Editing a nanobody against a YhcH/YjgK/YiaL family protein

The target, from Bacillaceae: MIVNHISQYNSYKGINEKFDKAFEYIQNTNVDHLEPGSYELEGEELFLNVVEYETKNAEERVWESHKKYIDIQIILEGKEFIGYELFDRMTIKEDYNEENDIYFLEGNLQSRVLLQKGDFIICYPQDAHMAGMMVNGQEKVRKAVFKVKL

The starting nanobody (VHH): QVQLQESGGGLVQAGGSLRLSCTVSGRIPRSNDMGWFRQAAGKGREFVAAMGWSSGKTYHTDSVKGRFTISKDSAKNTMYLQMNSLKPEDTAVYYCAHIVGLHIPDGDFEVLNWGQGTQVTVSS

In silico complex, binder last:
Amino acid sequence: MIVNHISQYNSYKGINEKFDKAFEYIQNTNVDHLEPGSYELEGEELFLNVVEYETKNAEERVWESHKKYIDIQIILEGKEFIGYELFDRMTIKEDYNEENDIYFLEGNLQSRVLLQKGDFIICYPQDAHMAGMMVNGQEKVRKAVFKVKL
Amino acid sequence: QVQLQESGGGLVQAGGSLRLSCTVSGRIPRSNDMGWFRQAAGKGREFVAAMGWSSGKTYHTDSVKGRFTISKDSAKNTMYLQMNSLKPEDTAVYYCAHIVGLHIPDGDFEVLNWGQGTQVTVSS
Repeated sequence: MIVNHISQYNSYKGINEKFDKAFEYIQNTNVDHLEPGSYELEGEELFLNVVEYETKNAEERVWESHKKYIDIQIILEGKEFIGYELFDRMTIKEDYNEENDIYFLEGNLQSRVLLQKGDFIICYPQDAHMAGMMVNGQEKVRKAVFKVKL
Repeated sequence: QVQLQESGGGLVQAGGSLRLSCTVSGRIPRSNDMGWFRQAAGKGREFVAAMGWSSGKTYHTDSVKGRFTISKDSAKNTMYLQMNSLKPEDTAVYYCAHIVGLHIPDGDFEVLNWGQGTQVTVSS
């Protein structure tokens, strides 16, 4: 798991070629005009989902993890807390859904980080996460989610 | 980009039926699910029903289970919501959506794309 602001990405260059491509794309795009949708950067190897939703209480959110893809999540508008836990410390709530590349999990919320505009988190398959938790009440979040194939 | 267009809304008496359609244009991303949401006046948008695009598996919120049925016609790129036994409390603007993160018990979804909405009004 990696958490930082997009302005600090140079410290992580060279870890993964597709991370470098994803961050180059987002830095060269006017994010205020990046609308919800699905965008292909390199076919199934690298694509972008721009999503929007309202933040909710932690009790209304669900833990998830992925198996085939690494998530790079970048806040474009709004703010949220995201919970983190090691996958091996979680209980599987629903069996792996291959269509959506997702596990749903159960566990305690012990660690969380605040993500604001320009903050990113990189979640590997071992990084269980619970996104979309409200900070100071319910608000709209627009988020870039890059999917990097393993 | 994917575009979503709802149709089939209107005025209907309580106990009646309507069928909503959502026509999808553009390239549908693999592994994206589809859903119906509704928004009554003065309330937030609420989840109604969802389906896996490839699997065809469906989920309906409890308040509509047994009355509403989500379905698709892949040849026409169209999703449907058949609404039977309509009640005044079903009055809302209905939206179709592309969603990710389908979690069957809780309707915990992130929306990729919204339709423009279609009004359904159920008179008593």

The site was a stretch of target strands and loops rich in acidic residues. At the start, the binder's CDR1 reached target Glu40, Glu44 and Asn100, while CDR3 lay along target Gly37, Asn49 and Val51 to Tyr53 and extended to Arg61, Lys93 and Phe104. Structures and binding effects alike were computed, not measured, so take them as predictions. Numbering is sequential along each chain, and all edits are in the binder.

The first candidate combined p.Gly101Ala, p.His103Asn and p.Val111Ile in CDR3, and predicted binding was greatly reduced. His103 had hydrogen-bonded to target Glu94 and rested against Val62, Lys93 and Phe104, which a smaller asparagine might cover less well. The edited binder could not be placed reliably, so its new contacts were unknown.

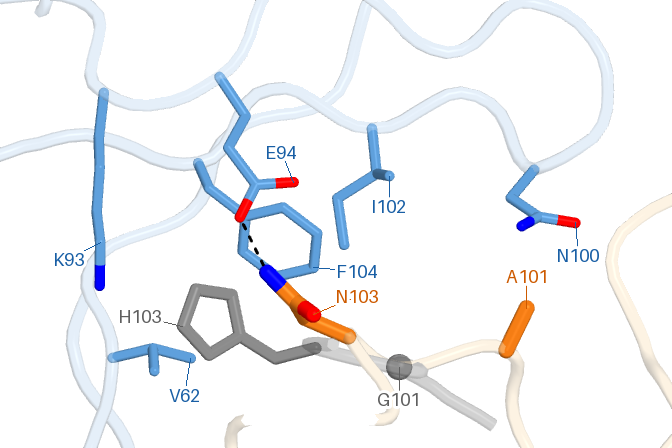
The p.His103Asn and p.Gly101Ala edits near target Glu94 and Phe104, with old side chains gray, new ones orange and target residues blue. Throughout, dashed lines are the polar contacts of just the one model drawn; the text goes by what most predictions agree on, which may be fewer bonds.

With p.Arg30Ser and p.Asn32Gln in CDR1, computed binding went down. Arg30 had formed a salt bridge with target Glu44, while Asn32 only brushed target Asn100. Losing the charge pair may have mattered in this setting, but no dependable structure emerged to show it.

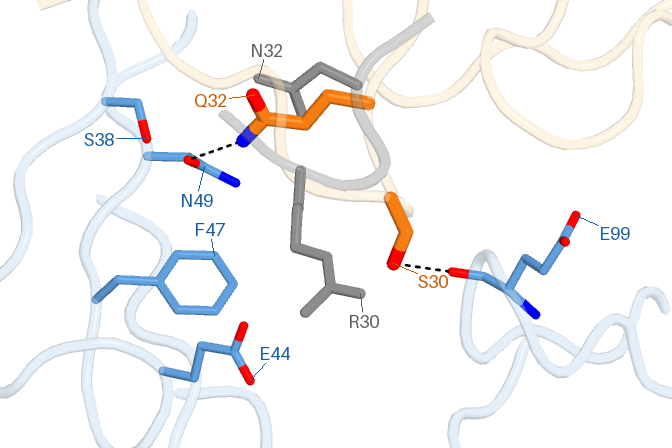
The p.Arg30Ser and p.Asn32Gln edits near target Glu44, Phe47 and Asn49.

The set p.Trp53Lys, p.Asp108Leu and p.Glu110Tyr was computed to be unfavorable. Binder Trp53 in CDR2 had no lasting contact, but in CDR3, Asp108 and Glu110 had paired with target Arg61 and Lys143. Neutral replacements cannot form those salt bridges, a plausible cost, although the new binding mode was uncertain.

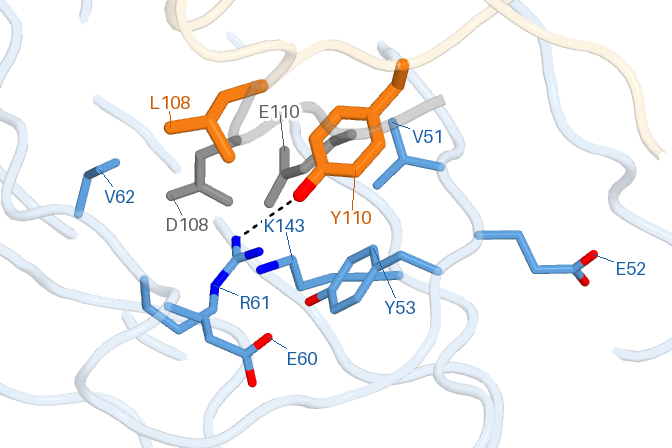
The p.Glu110Tyr and p.Asp108Leu edits near target Tyr53, Arg61 and Lys143.

Predicted affinity fell sharply with p.Ser54Thr, p.Gly101Tyr and p.Val111Arg. Ser54 and Gly101 had only grazed the target, while Val111 made a backbone-to-backbone hydrogen bond with target Glu52. Bulky replacements might have disturbed the shape of CDR3, but the model settled on no clear arrangement.

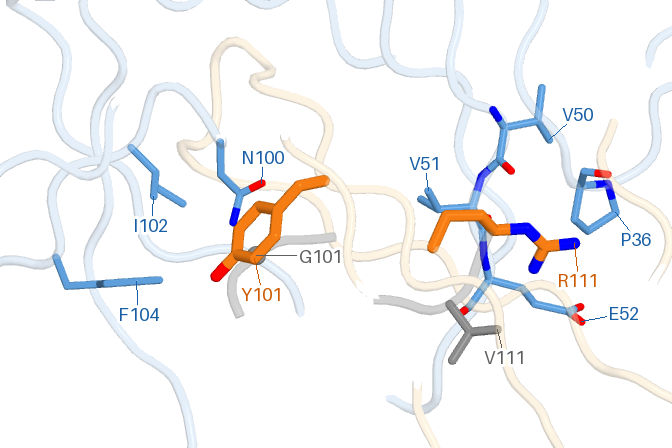
The p.Val111Arg and p.Gly101Tyr edits, laid onto the earlier design's pose, near target Glu52 and Phe104.

Pairing p.Asn32Asp with p.Val111Ile also sent computed binding far down, with no trustworthy placement. Aspartate brought negative charge toward an acidic surface, which could have been repulsive. Isoleucine can in principle keep valine's backbone bond to target Glu52, so that contact offered no obvious explanation.

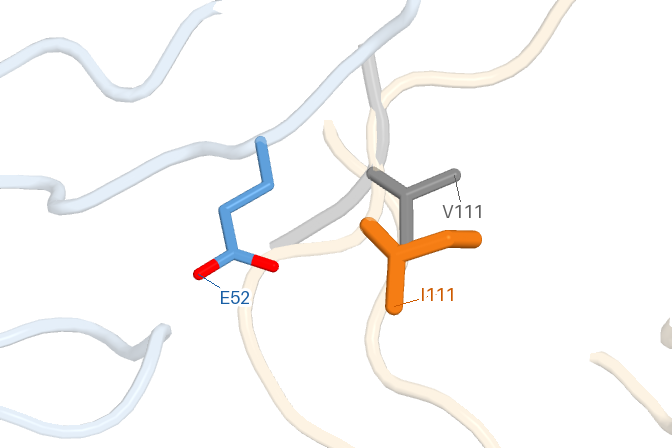
The p.Val111Ile edit beside target Glu52.

The next candidate carried p.Arg30Ile and p.His103Ser, and predicted binding was reduced. These edits removed the charge facing target Glu44 and the ring lying against target Phe104. Either loss could have contributed, and the complex was too uncertain to separate them.

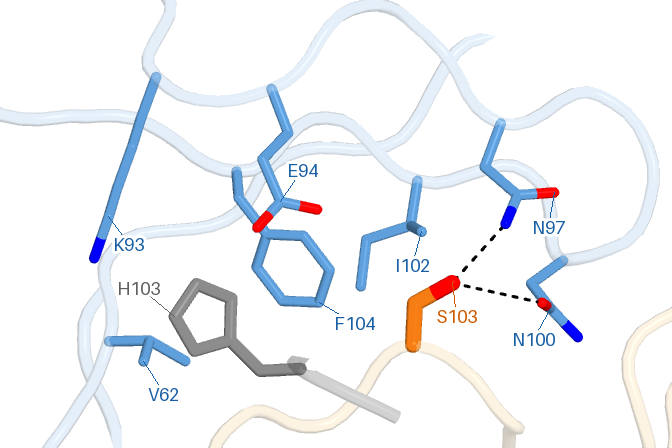
The p.His103Ser edit near target Lys93, Glu94 and Phe104.

Together, p.Ser31Ile, p.Gly52Asp and p.Trp53Tyr were computed to be strongly unfavorable. Ser31 had lightly touched target Asn100, and the two CDR2 residues had no stable contacts. With no reliable new structure either, the contacts did not explain the drop.

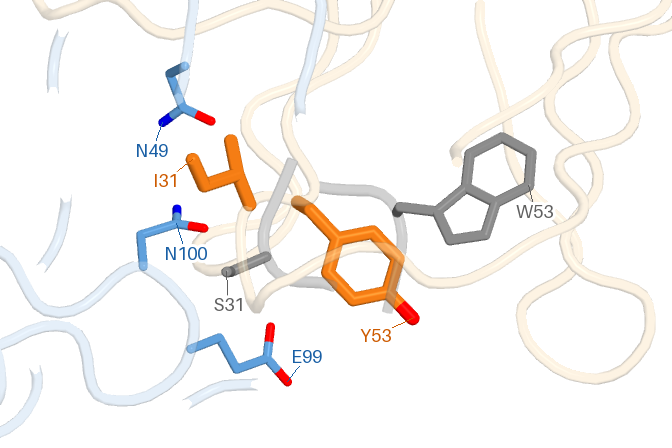
The p.Ser31Ile and p.Trp53Tyr edits near target Glu99 and Asn100.

For p.Arg30Trp, p.Ser31Tyr and p.Asp108Ala, predicted affinity fell steeply. The side chains that had formed salt bridges with target Glu44 and Arg61 were gone, and adjacent large rings may have crowded CDR1. Where this binder would sit remained unresolved.

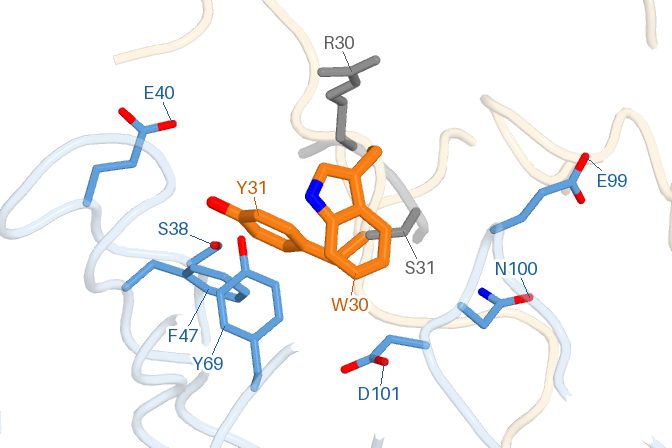
The p.Arg30Trp and p.Ser31Tyr edits near target Phe47, Tyr69 and Asn100.

Still on the starting sequence, p.Arg30Ser with p.Gly52Tyr greatly improved predicted binding and became the running best. Ser30 replaced the salt bridge to target Glu44 with side-chain and backbone hydrogen bonds. Where Gly52 had made no lasting contact, Tyr52 hydrogen-bonded to target Asn97 and lay against Glu99 and Asn100.

The interface shifted too. Binder Gln1 and Val2 met target Tyr39 and Ser38, while His103 left target Val62 and Lys93, and Asp108 lost target Arg61. Since p.Arg30Ser had earlier been part of an unfavorable pair, the tyrosine, with its broad ring and hydroxyl, was a tempting explanation, but it was never tested alone.

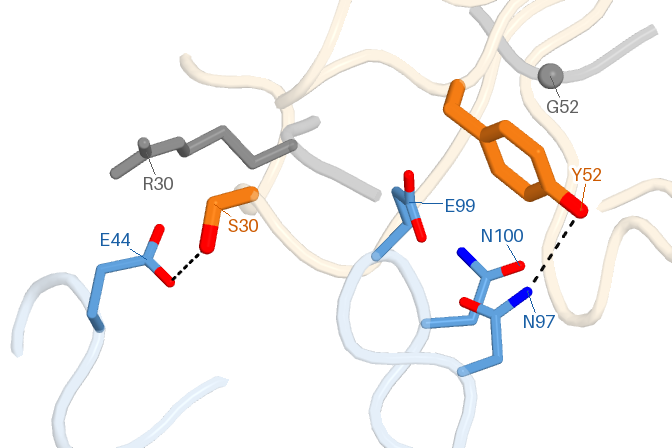
The p.Arg30Ser and p.Gly52Tyr edits with target Glu44, Asn97, Glu99 and Asn100.

On that new background, p.Tyr52Gln, p.Gly101Leu and p.His103Lys drove computed binding far down. The edits removed the ring at target Asn97 and Glu99, the ring at target Glu94 and Phe104, and a flexible glycine. Long, mobile side chains may have been poor substitutes for flat ones, though the binder's position could not be established.

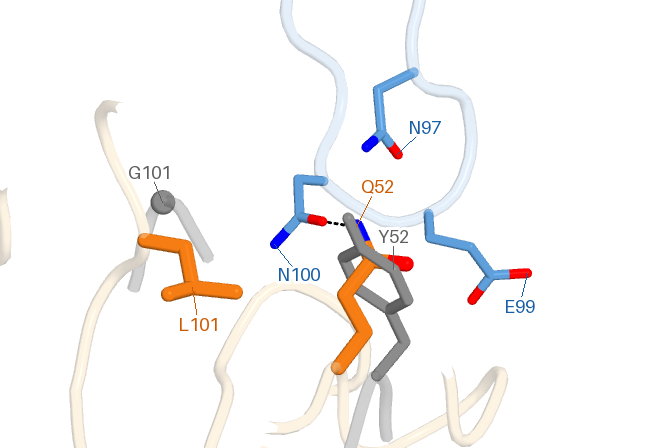
The p.Tyr52Gln and p.Gly101Leu edits near target Asn97, Glu99 and Asn100.

Predicted affinity rose with p.Pro29Leu, p.Ser31Gly and p.Ser54Arg, and all three were carried forward. Leu29 kept proline's contact with target Phe47 and also reached Glu40, suggesting that a longer nonpolar side chain covered this patch better. Gly31 gave up serine's hold on target Asn100, and Arg54 had no consistent partner. Elsewhere, binder Ser30 gained target Tyr69 and Leu112 made a backbone bond to target Gly37, while Val2 lost target Ser38 and Arg27 lost target Glu44.

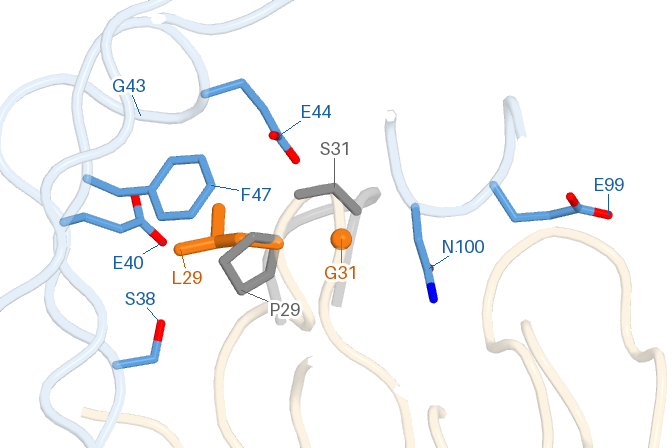
The p.Pro29Leu and p.Ser31Gly edits near target Glu40, Phe47 and Asn100.

Adding p.Asn32Gln and p.Asp33Asn made computed binding go up, giving a new running best. Gln32 kept the hydrogen bond that Asn32 had by then made to target Asn49 and, being longer, also reached Ser38. Asn33 still bonded to target Asn100 while shedding a negative charge, which probably suited the acidic surroundings. Binder Gln1 and Ser55 gained hydrogen bonds to target Pro36 and Glu99, although Tyr52 slipped off target Asn100. Notably, p.Asn32Gln had been in an unfavorable pair on the starting sequence, so context appeared to matter.

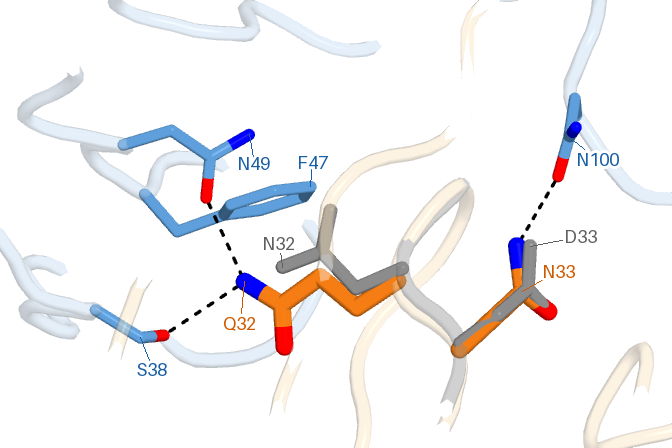
The p.Asn32Gln and p.Asp33Asn edits with target Ser38, Asn49 and Asn100.

The CDR3 edits p.Leu102Phe and p.Leu112Phe reduced predicted binding. Phe102 pressed against target Glu64, Ile102 and Phe104, which leucine had only skimmed, and Phe112 added target Ser38 to Gly37 and Asn49. However, binder Ser30 lost its backbone bond to target Glu44, and Glu110 lost target Val51. The larger rings may have gained local contact by nudging the rest of the binder out of place.

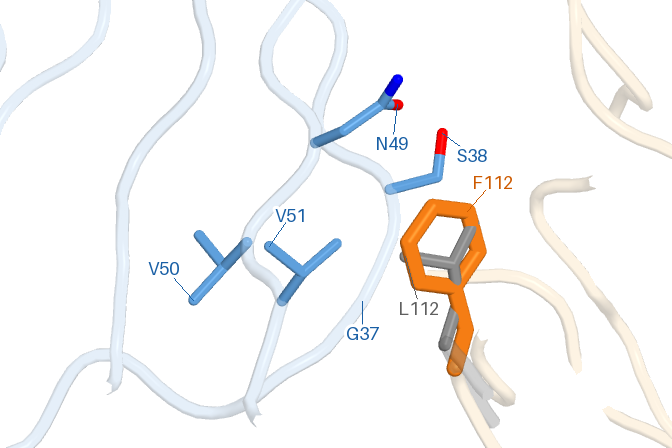
The p.Leu112Phe edit beside target Gly37, Ser38 and Asn49.

With p.Asn33Gln and p.Glu110Asp, predicted binding was essentially unchanged, and the running best stayed. Gln33 preserved the hydrogen bond to target Asn100. The shorter Asp110 still touched target Val51 but no longer Tyr53, suggesting that the latter contact was dispensable.

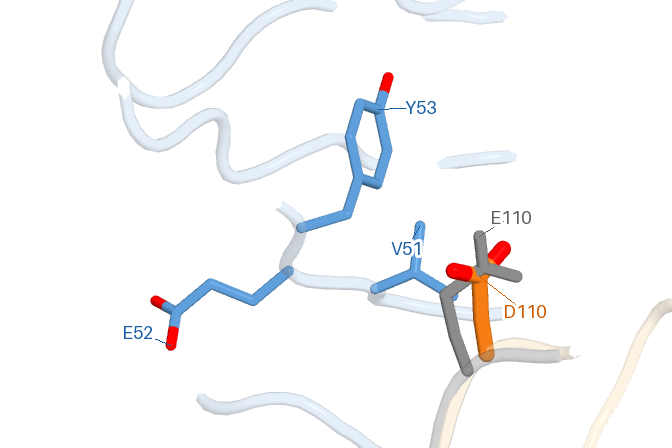
The p.Glu110Asp edit beside target Val51 and Tyr53.

The combination of p.Arg54Asp, p.Ser55Phe and p.Leu112Val was computed to be highly unfavorable. In the running best, Arg54 had come to form a salt bridge with target Glu44, Ser55 hydrogen-bonded to target Glu99, and Leu112 sat against target Gly37 and Asn49. Reversing the charge, removing the hydroxyl and shortening the leucine could each have hurt, but there was no credible structure to check.

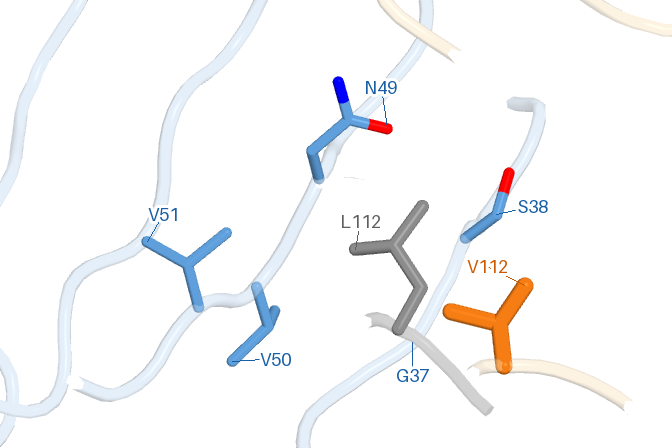
The p.Leu112Val edit near target Gly37 and Asn49.

Predicted affinity fell with p.Gly31Leu, p.Tyr52Arg and p.Arg54Leu. Leu31 reached target Phe47, Tyr69, Asn100, Asp101 and Lys147, where glycine had made little contact. Arg52 kept target Asn97 and Glu99 and added a hydrogen bond to Asn100, while Leu54 traded the salt bridge with target Glu44 for contact with Glu99. Binder Asp106 gained target Val62 and Lys93, and Ser30 gained a bond to target Glu44 but lost Tyr69. The many new contacts did not explain the result, although the lost charge pair or a greasy leucine among polar groups may have outweighed them.

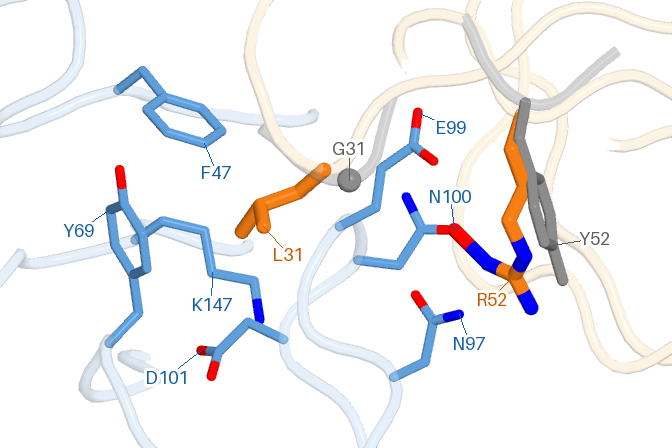
The p.Gly31Leu and p.Tyr52Arg edits near target Phe47, Tyr69, Asn97 and Asn100.

The best design overall was therefore the one completed by p.Asn32Gln and p.Asp33Asn, which also carried p.Pro29Leu, p.Arg30Ser, p.Ser31Gly, p.Gly52Tyr and p.Ser54Arg. Its predicted binding was greatly improved over the start, and its interface was modeled with confidence.

The final sequence: QVQLQESGGGLVQAGGSLRLSCTVSGRILSGQNMGWFRQAAGKGREFVAAMYWRSGKTYHTDSVKGRFTISKDSAKNTMYLQMNSLKPEDTAVYYCAHIVGLHIPDGDFEVLNWGQGTQVTVSS

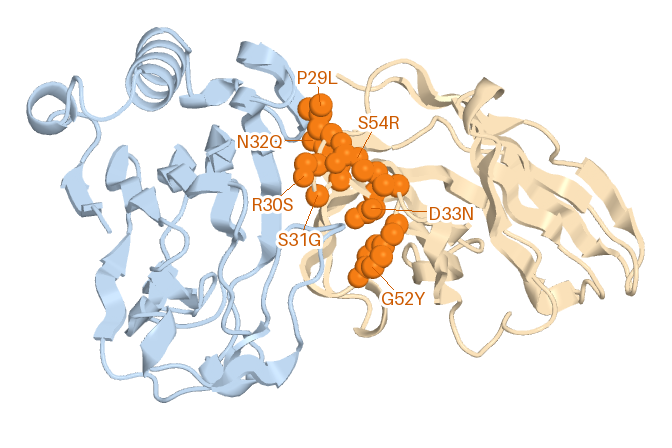
The whole final complex, with the target pale blue, the binder pale orange and side chains that differ from the start as orange spheres.

For this target, the predictions favored a close-fitting, mostly polar CDR1 and CDR2, bearing in mind that no edit was tested alone. In CDR1, that meant a nonpolar Leu29 against target Phe47, a small Ser30 by target Glu44 and Tyr69, glycine at 31, Gln32 reaching target Ser38 and Asn49, and a neutral amide at 33 for target Asn100. In CDR2, it meant an aromatic Tyr52 at target Asn97 and Glu99, with Ser55 offering its hydroxyl to Glu99. Positive Arg27 and Arg54 complemented target Glu40 and Glu44.

In CDR3, the predictions favored keeping Gly101, His103 against target Glu94 and Phe104, Val111, and a medium-sized Leu112 against target Gly37 and Asn49, with either acid tolerated at 110. They argued against new negative charge at binder positions 32, 52 or 54, bulk at 31 or 101, and phenylalanines at 102 and 112 together. Extra contacts alone were not enough to raise predicted affinity.